Client: The target is the bacterial arginine repressor: MGKKLEEIQKRHSLIKSIITSQEVFNQTQLGKLLKSKGIKVTQATLSRDLNELGVVRVPTSKGLVYQINQEGGEGALKNYIAEEVLAIESNECLILVKTFLGRAQGVAVQIDRENLPDVLGTIAGDDTIIVVPKSTKNIKKVIEELKTLLGIEK

The starting minibinder is: SPRILEEEEKFLKKMRKKYRLKSASVREVSAERGIYEFDIEFEPSVSKHLIPSLVKRIIFGGARIIQRNLNKPVSATTKTEGRRVRIRLEAQ

The predicted pose of the binder on its target:
Amino acid sequence: MGKKLEEIQKRHSLIKSIITSQEVFNQTQLGKLLKSKGIKVTQATLSRDLNELGVVRVPTSKGLVYQINQEGGEGALKNYIAEEVLAIESNECLILVKTFLGRAQGVAVQIDRENLPDVLGTIAGDDTIIVVPKSTKNIKKVIEELKTLLGIEK
Amino acid sequence: SPRILEEEEKFLKKMRKKYRLKSASVREVSAERGIYEFDIEFEPSVSKHLIPSLVKRIIFGGARIIQRNLNKPVSATTKTEGRRVRIRLEAQ
């Protein structure tokens, strides 16, 4: 029981590592990559693994590629990011995103992954994110982009 | 299936508000094959550079409903015409 759960968790971790580090187009390819790393599984088991992990094949310039939702498969169904944001405020230079205590780093990761073109960077504390715009001229635009990204209805 | 279609409709209603979609609808192309098609359009106020990321989030959310109900992996394809995106989700 404990050994079987460890094997599943090890296999799932390896699947995530493989599909995030390279382009994998089908289960046959994924199975060969797992075998080369010492893990042999049936195509049926692999299909269940992909379903459990929430892996989707999505289009790219090279074809349909396996990808995993960075938000844990149900991120878009769960509106928890908007629920963690208390306020977005700014002065003439900086934007603050206020969160519940202990939530700022998770929210900041979502912002950073978008690579917003008018954002120079972010710094997260425990309940506050400082968002540094590339230009003070774009503060209003960046605020609206942050509201959309974080699912804030206003 | 009526259950999957109802869940996708509820999902898109939430996404319409969350991501400021001008319109969002789903149709069941094939219940037997597990094929569903979204037709969404973003409001002009949504920055164009966000659209690919927001579409990806919608794909994962819609795919999860199919995956949970059918216990099958899902493939997605898209056809984009400006701010209008047609998303086809197909169970494998």
């Amino acid at each position: 029981m404990g050994k079987k759960l460890e094997e599943i968790q090890k296999r799932h971790s390896l699947i995530k590592s493989i599909i995030t580090s390279q382009e994998v187009f089908n289960q046959t390819q994924l199975g060969k990559l797992l075998k080369s790393k010492g893990i042999k599984v049936t195509q049926a088991t692999l299909s269940r693994d992909l379903n459990e992990l929430g892996v989707v094949r999505v289009p790219t310039s090279k074809g349909l590629v396996y990808q995993i939702n960075q938000e844990g498969g149900e991120g878009a169904l769960k509106n928890y990011i908007a629920e963690e944001v208390l306020a977005i405020e700014s002065n003439e230079c900086l934007i603050l995103v206020k969160t519940f205590l202990g939530r700022a780093q998770g929210v900041a990761v979502q912002i950073d992954r978008e690579n917003l073109p008018d954002v120079l960077g972010t710094i997260a504390g425990d309940d506050t994110i400082i968002v540094v715009p590339k230009s003070t001229k774009n503060i209003k635009k960046v605020i609206e982009e942050l509201k959309t990204l974080l699912g804030i209805e206003k | 299936s009526p259950r999957i279609l109802e869940e996708e409709e509820k999902f898109l209603k939430k996404m319409r508000k969350k991501y400021r979609l001008k319109s969002a609808s789903v149709r069941e192309v094939s219940a037997e094959r597990g094929i569903y098609e979204f037709d969404i359009e973003f409001e002009p106020s949504v920055s164009k550079h966000l659209i690919p990321s927001l579409v990806k989030r919608i794909i994962f959310g819609g795919a999860r409903i199919i995956q949970r109900n059918l216990n099958k992996p899902v493939s997605a394809t898209t056809k984009t015409e400006g701010r209008r995106v047609r998303i086809r989700l197909e169970a494998q």

Consultant: All structures and changes in binding discussed here are predictions, not measurements.

Client: What does K18→R do in the binder's first helix?

Consultant: K18 hydrogen-bonds to target N79 and rests against N79 and G151. The predicted effect is positive, so this becomes the baseline, the design that further changes build on. Arginine keeps that packing and bonds instead to the backbone of target A76, perhaps thanks to its longer reach. Binder R20 loses a salt bridge to target E144.

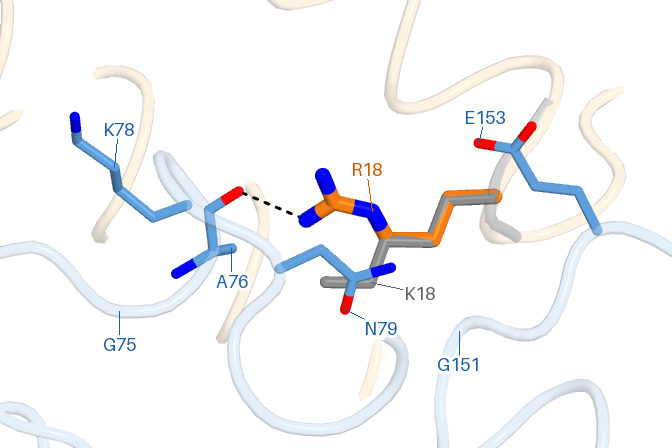
K18→R near target A76, N79 and G151, with the old side chain gray, the new one orange and target residues blue. Only one of the repeated predictions is pictured each time, with dashes for its possible hydrogen bonds; a bond that most other predictions lack is treated as absent in the text.

Client: How about S47→Q/I59→Y?

Consultant: Binder loop residue S47 hydrogen-bonds to target E145, while I59, in the second helix, grazes target V56 and V58. The pair is predicted to be highly damaging and is dropped. No reliable binding pose emerges. Either larger side chain might crowd the interface.

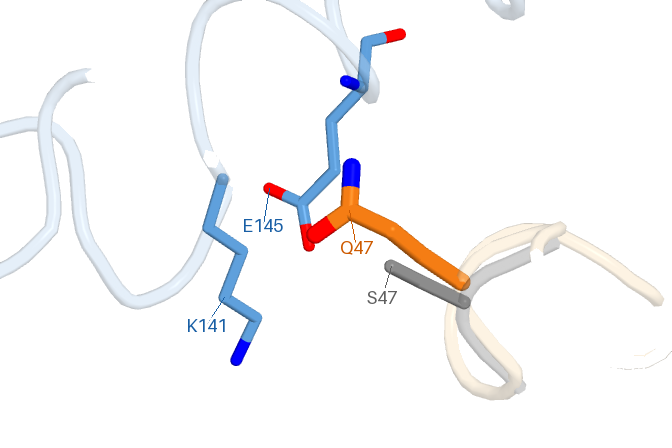
S47→Q superposed on the earlier pose, beside target K141 and E145.

Client: And R20→F/V74→A?

Consultant: Binder R20, in a loop, hydrogen-bonds to target T148, and V74, in the third strand, pairs backbone to backbone with target R57. Predicted affinity falls steeply, and the baseline stays. The binder cannot be placed with confidence, so a lost polar contact and a less stable strand are only possible explanations.

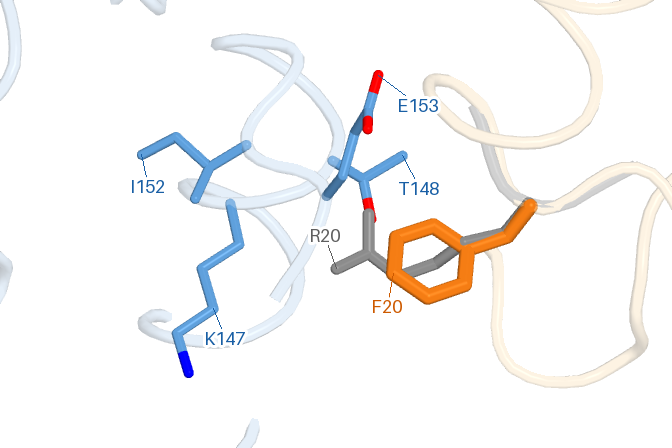
R20→F superposed on the earlier pose, near target K147, T148 and I152.

Client: L50, in the second helix, lies against target E114, E145 and T148. What happens with L50→K?

Consultant: The modelled interface deteriorates badly, so leucine stays. Lysine finds no lasting partner, the binder shifts, and first-helix contacts are lost. Despite the nearby glutamates, this spot seems to need nonpolar packing more than positive charge.

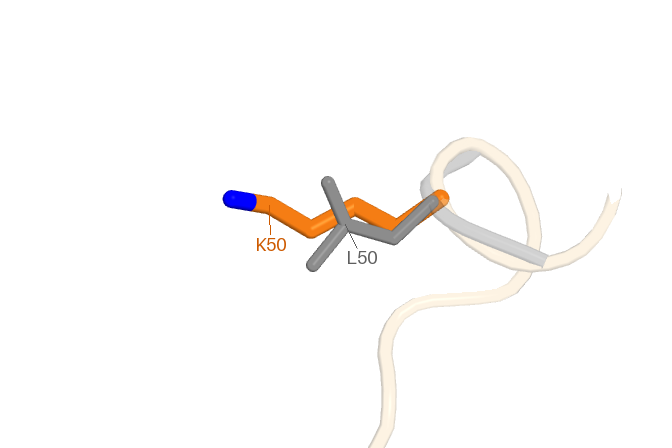
L50→K, with the earlier binder superposed on the variant's pose.

Client: What about S53→T/I58→V in the same helix?

Consultant: S53 hydrogen-bonds to target E114, and I58 only brushes target A76. Predicted affinity rises, and both changes carry forward. Threonine keeps the bond and adds packing against E114, plausibly through its extra methyl group, while valine makes no persistent contact. Binder R64 gains a salt bridge to target E74 as binder R57 loses one to target E71. Neither change can be credited alone.

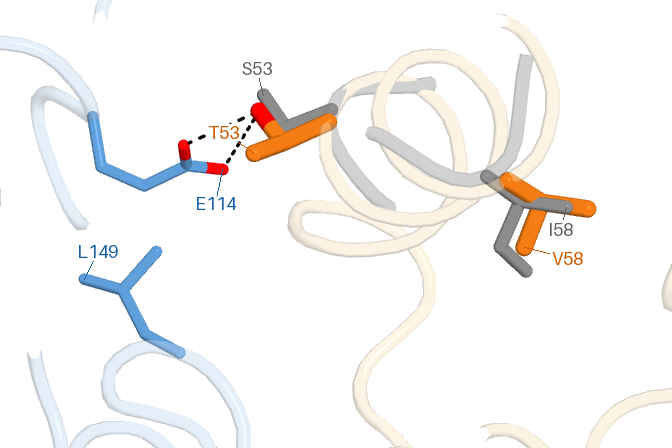
S53→T/I58→V with target E114 and L149.

Client: How does the round with Y19→A/K56→L go?

Consultant: Y19, in the first helix, skims target T148 and G151, and K56, in the second, hydrogen-bonds to target Q67. The combination is predicted to be beneficial and joins the baseline. Leucine trades that bond for nonpolar contact with target V58, and alanine has no steady partner. Binder R20 now leans on target T148 and K154, and binder E43 forms a salt bridge with K154, although some packing on target G73 and L77 goes. Removing the tyrosine may let the adjacent loop settle, but the two effects cannot be separated.

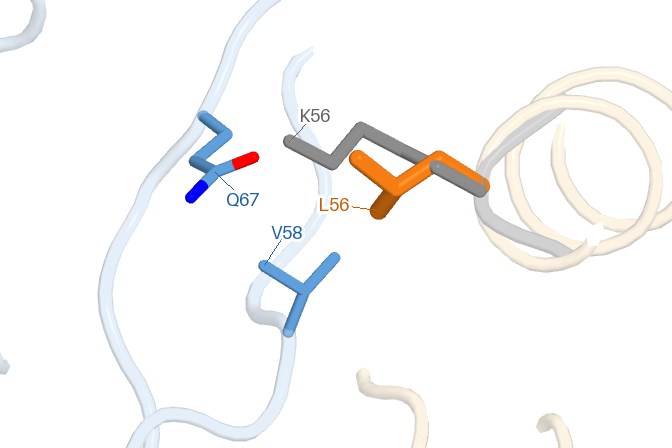
K56→L beside target V58 and Q67.

Client: What of F60→Q/G61→V in the second helix?

Consultant: F60 nestles against target V56, Q67, I68 and N69, whereas G61 has no regular contact. The predicted effect is strongly negative, and neither change is kept. Glutamine only grazes target Q67 and N69, valine scarcely reaches target A76, and binder R57 and R64 lose polar contacts. Losing the aromatic ring is a likely cause, though added bulk at position 61 could contribute.

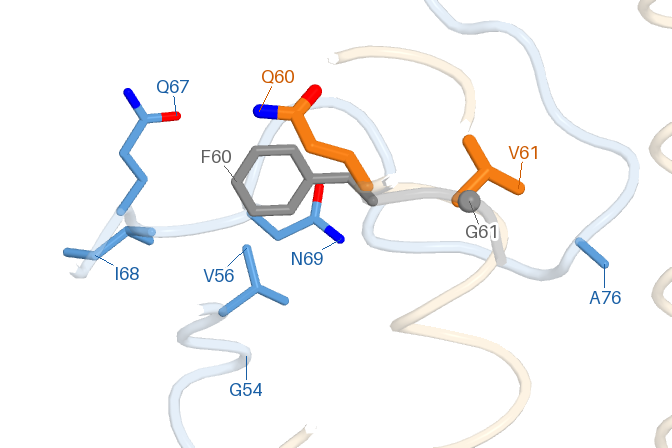
F60→Q/G61→V among target V56, Q67, I68, N69 and A76.

Client: K14, in the first helix, has no stable contact with the target. What does K14→E do?

Consultant: It is predicted to be neutral, and the baseline keeps lysine. The glutamate sits near the like-charged target E153. Binder R18 gains a bond to the backbone of target G151, while some packing is lost elsewhere, so small effects may cancel.

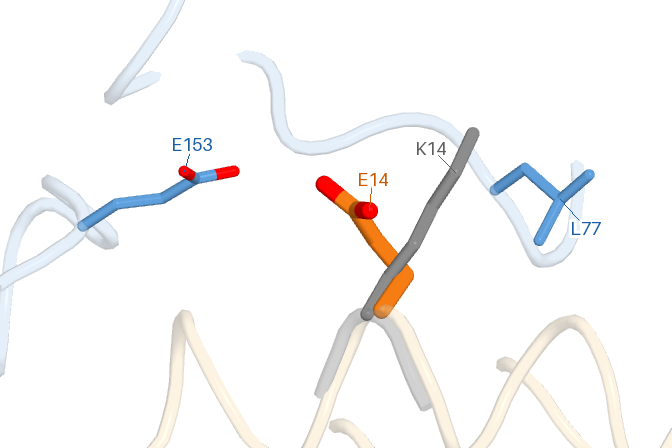
K14→E with target L77 and E153.

Client: And F11→D/R64→K?

Consultant: In this baseline, F11 in the first helix has no steady partner, and R64 in the second hydrogen-bonds to the backbone of target N51. The pair is predicted to be severely deleterious and is set aside. There is no trustworthy pose to inspect. Lysine may fail to reproduce arginine's bonding geometry, or aspartate may unsettle the first helix.

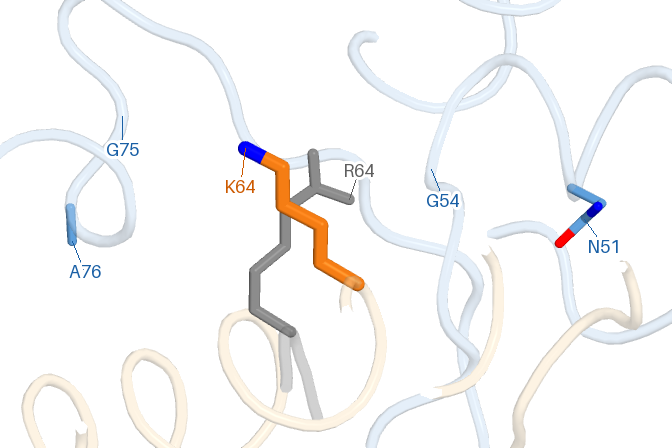
R64→K near target N51, G54 and A76.

Client: What comes of H49→I/T53→H, both in the second helix?

Consultant: H49 rests on target P117, and T53 both touches and hydrogen-bonds to target E114. Predicted affinity falls sharply, leaving the baseline as it is. Neither new residue holds a contact, the binder moves, and its K17 and R18 lose their packing. Histidine may be too large for position 53, or isoleucine a poor substitute for the ring at 49.

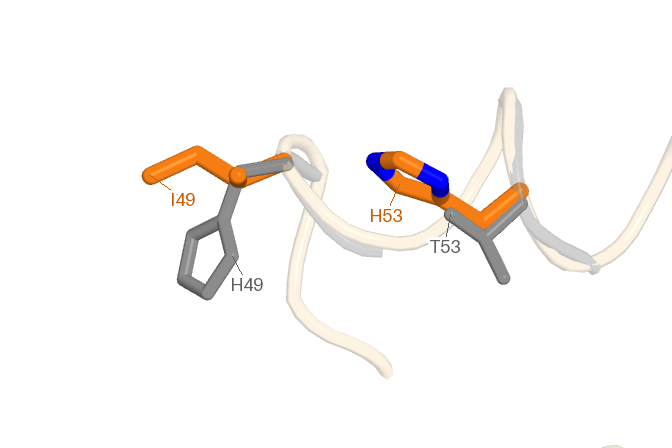
H49→I/T53→H, with the earlier binder superposed on the variant's pose.

Client: S75, in the binder's third strand, hydrogen-bonds to target R57. What about S75→D?

Consultant: The modelled interface improves, and the change is carried forward. Aspartate forms a salt bridge with target R57 and packs against it and target L64. Placing a negative charge beside that arginine probably explains the gain. Elsewhere, contacts with target A76 and L77 are added, while binder L56 and A63 lose their packing on target V58 and V56.

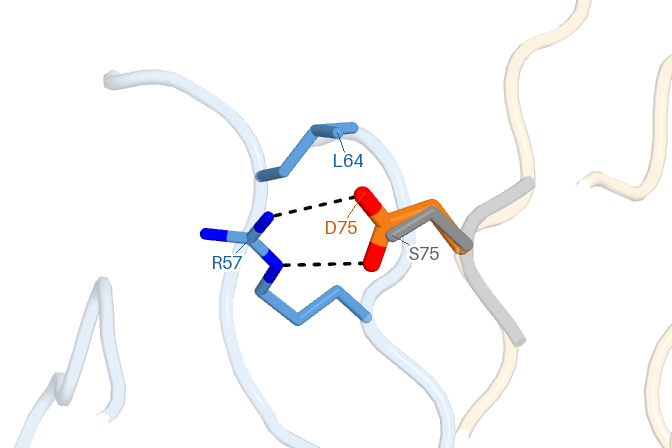
S75→D beside target R57 and L64.

Client: How does S47→K/H49→M fare?

Consultant: Both binder residues now hydrogen-bond to target E145, and H49 also touches target P117. The pair is predicted to be very damaging and is not retained. Neither replacement keeps a contact, and the binder repositions, losing first-helix packing. E145 seems to favor well-placed hydrogen bonds over a merely opposite charge, though either change could be responsible.

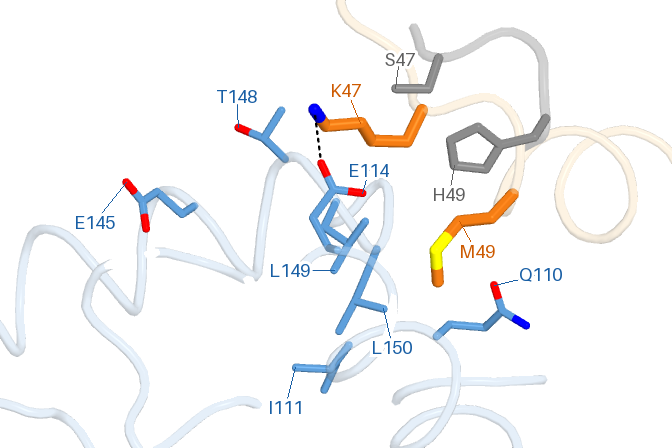
S47→K/H49→M with target E114, E145, T148 and L149.

Client: Binder A76, in the third strand, makes a backbone hydrogen bond with target R57. What does A76→L bring?

Consultant: The predicted effect is negative, so alanine stays. Leucine preserves the backbone bond and adds packing against target V58 and P59. The contacts do not explain the decline, which shows that extra contact need not raise predicted affinity.

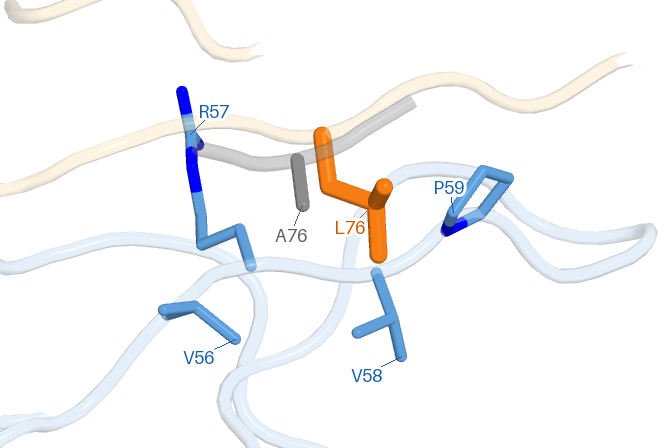
A76→L alongside target V56, R57, V58 and P59.

Client: What about F60→D?

Consultant: The binder's ring still lies against target V56, Q67, I68 and N69. The modelled interface deteriorates drastically, and phenylalanine remains. No dependable pose is found. As in the round containing glutamine here, a smaller polar side chain probably cannot replace the ring's broad packing, and burying a charge would cost more still.

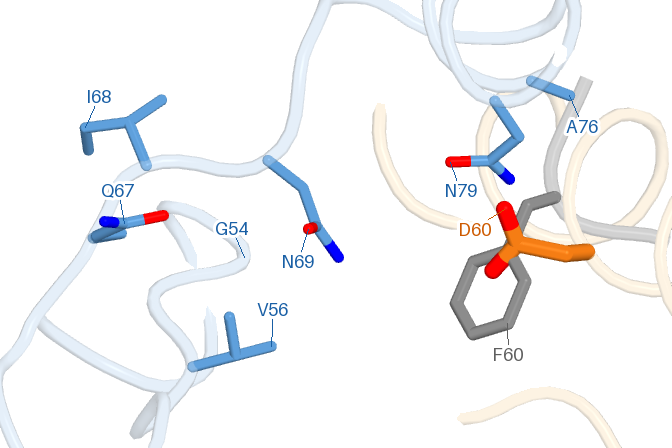
F60→D among target V56, Q67, I68 and N69.

Client: And T53→I/Q67→Y in the second helix?

Consultant: T53 hydrogen-bonds to target E114, while binder Q67 touches target G54 and bonds to the backbone of target V55. Together they are predicted to be strongly deleterious, and the baseline holds. The binder's placement becomes uncertain. Isoleucine lacks the hydroxyl that serine and threonine share, and tyrosine may not fit against the target backbone, so either could be the cause.

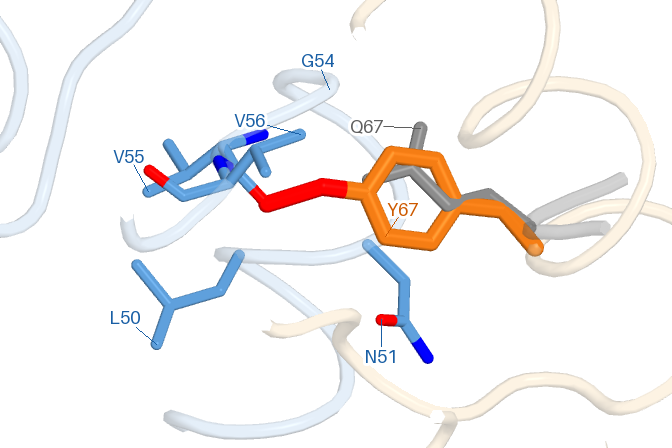
Q67→Y near target N51, G54 and V55.

Client: What happens with R57→F, also in the binder's second helix?

Consultant: Binder R57 forms a salt bridge with target E71, packs against target E71 and A76, and hydrogen-bonds to the backbone of target L149. Predicted affinity falls a long way, so arginine is kept. Phenylalanine touches target L77 in a displaced pose, and binder F11 and K17 lose contacts. Arginine apparently ties two parts of the target together through polar bonds that a phenyl ring cannot make.

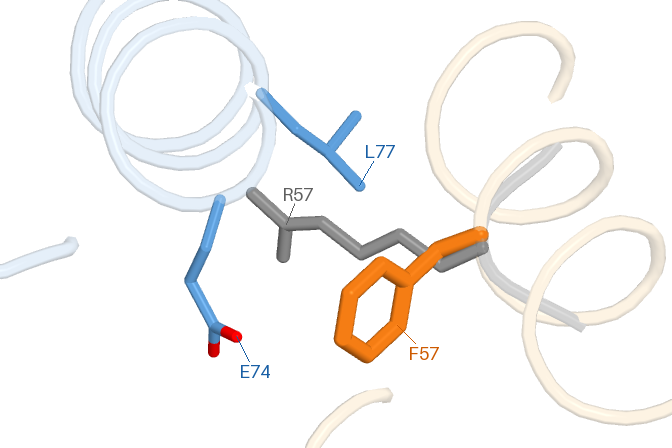
R57→F with target E74 and L77, the earlier binder superposed on the variant's pose.

Client: Which design comes out best overall?

Consultant: The one carrying K18→R/Y19→A/S53→T/K56→L/I58→V/S75→D. Its predicted binding is far better than the starting design's, and its interface is modelled with confidence. Its sequence is: SPRILEEEEKFLKKMRKRARLKSASVREVSAERGIYEFDIEFEPSVSKHLIPTLVLRVIFGGARIIQRNLNKPVDATTKTEGRRVRIRLEAQ

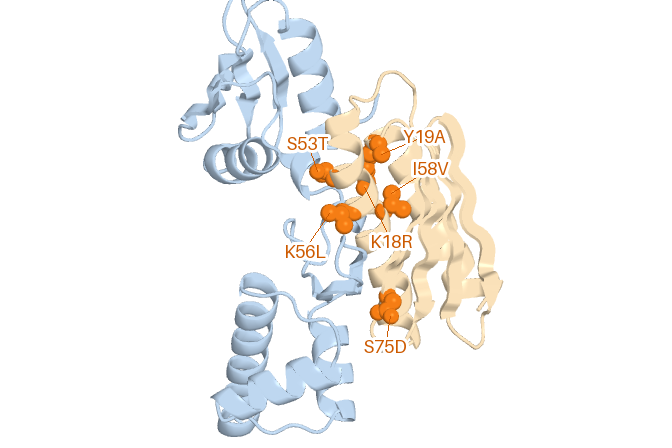
The whole final complex, with the target pale blue, the binder pale orange and side chains that differ from the start as orange spheres.

Client: So what does this target want from a binder?

Consultant: The predictions favor a second helix with an aromatic ring at 60 against target V56 and Q67 to N69, leucine at 50 against target T148 and its neighbors, and arginine at 57 linking target E71 and L149. Single changes support each of these. They also favor arginine at binder position 18, reaching the target backbone, and a third strand paired with target R57, with aspartate at 75 and alanine rather than leucine at 76.

Less certainly, because the evidence comes from paired changes, they favor a small hydroxyl side chain at 53 for target E114, binder S47 and H49 for target E145, and binder R64 and Q67 for the backbone of target N51 and V55. Avoid polar or charged replacements at the packing positions 50 and 60, and nonpolar ones where hydrogen bonds hold the pose. In these models, an added charge helps where it meets a specific partner, and an acidic neighborhood alone is no reason to add lysine.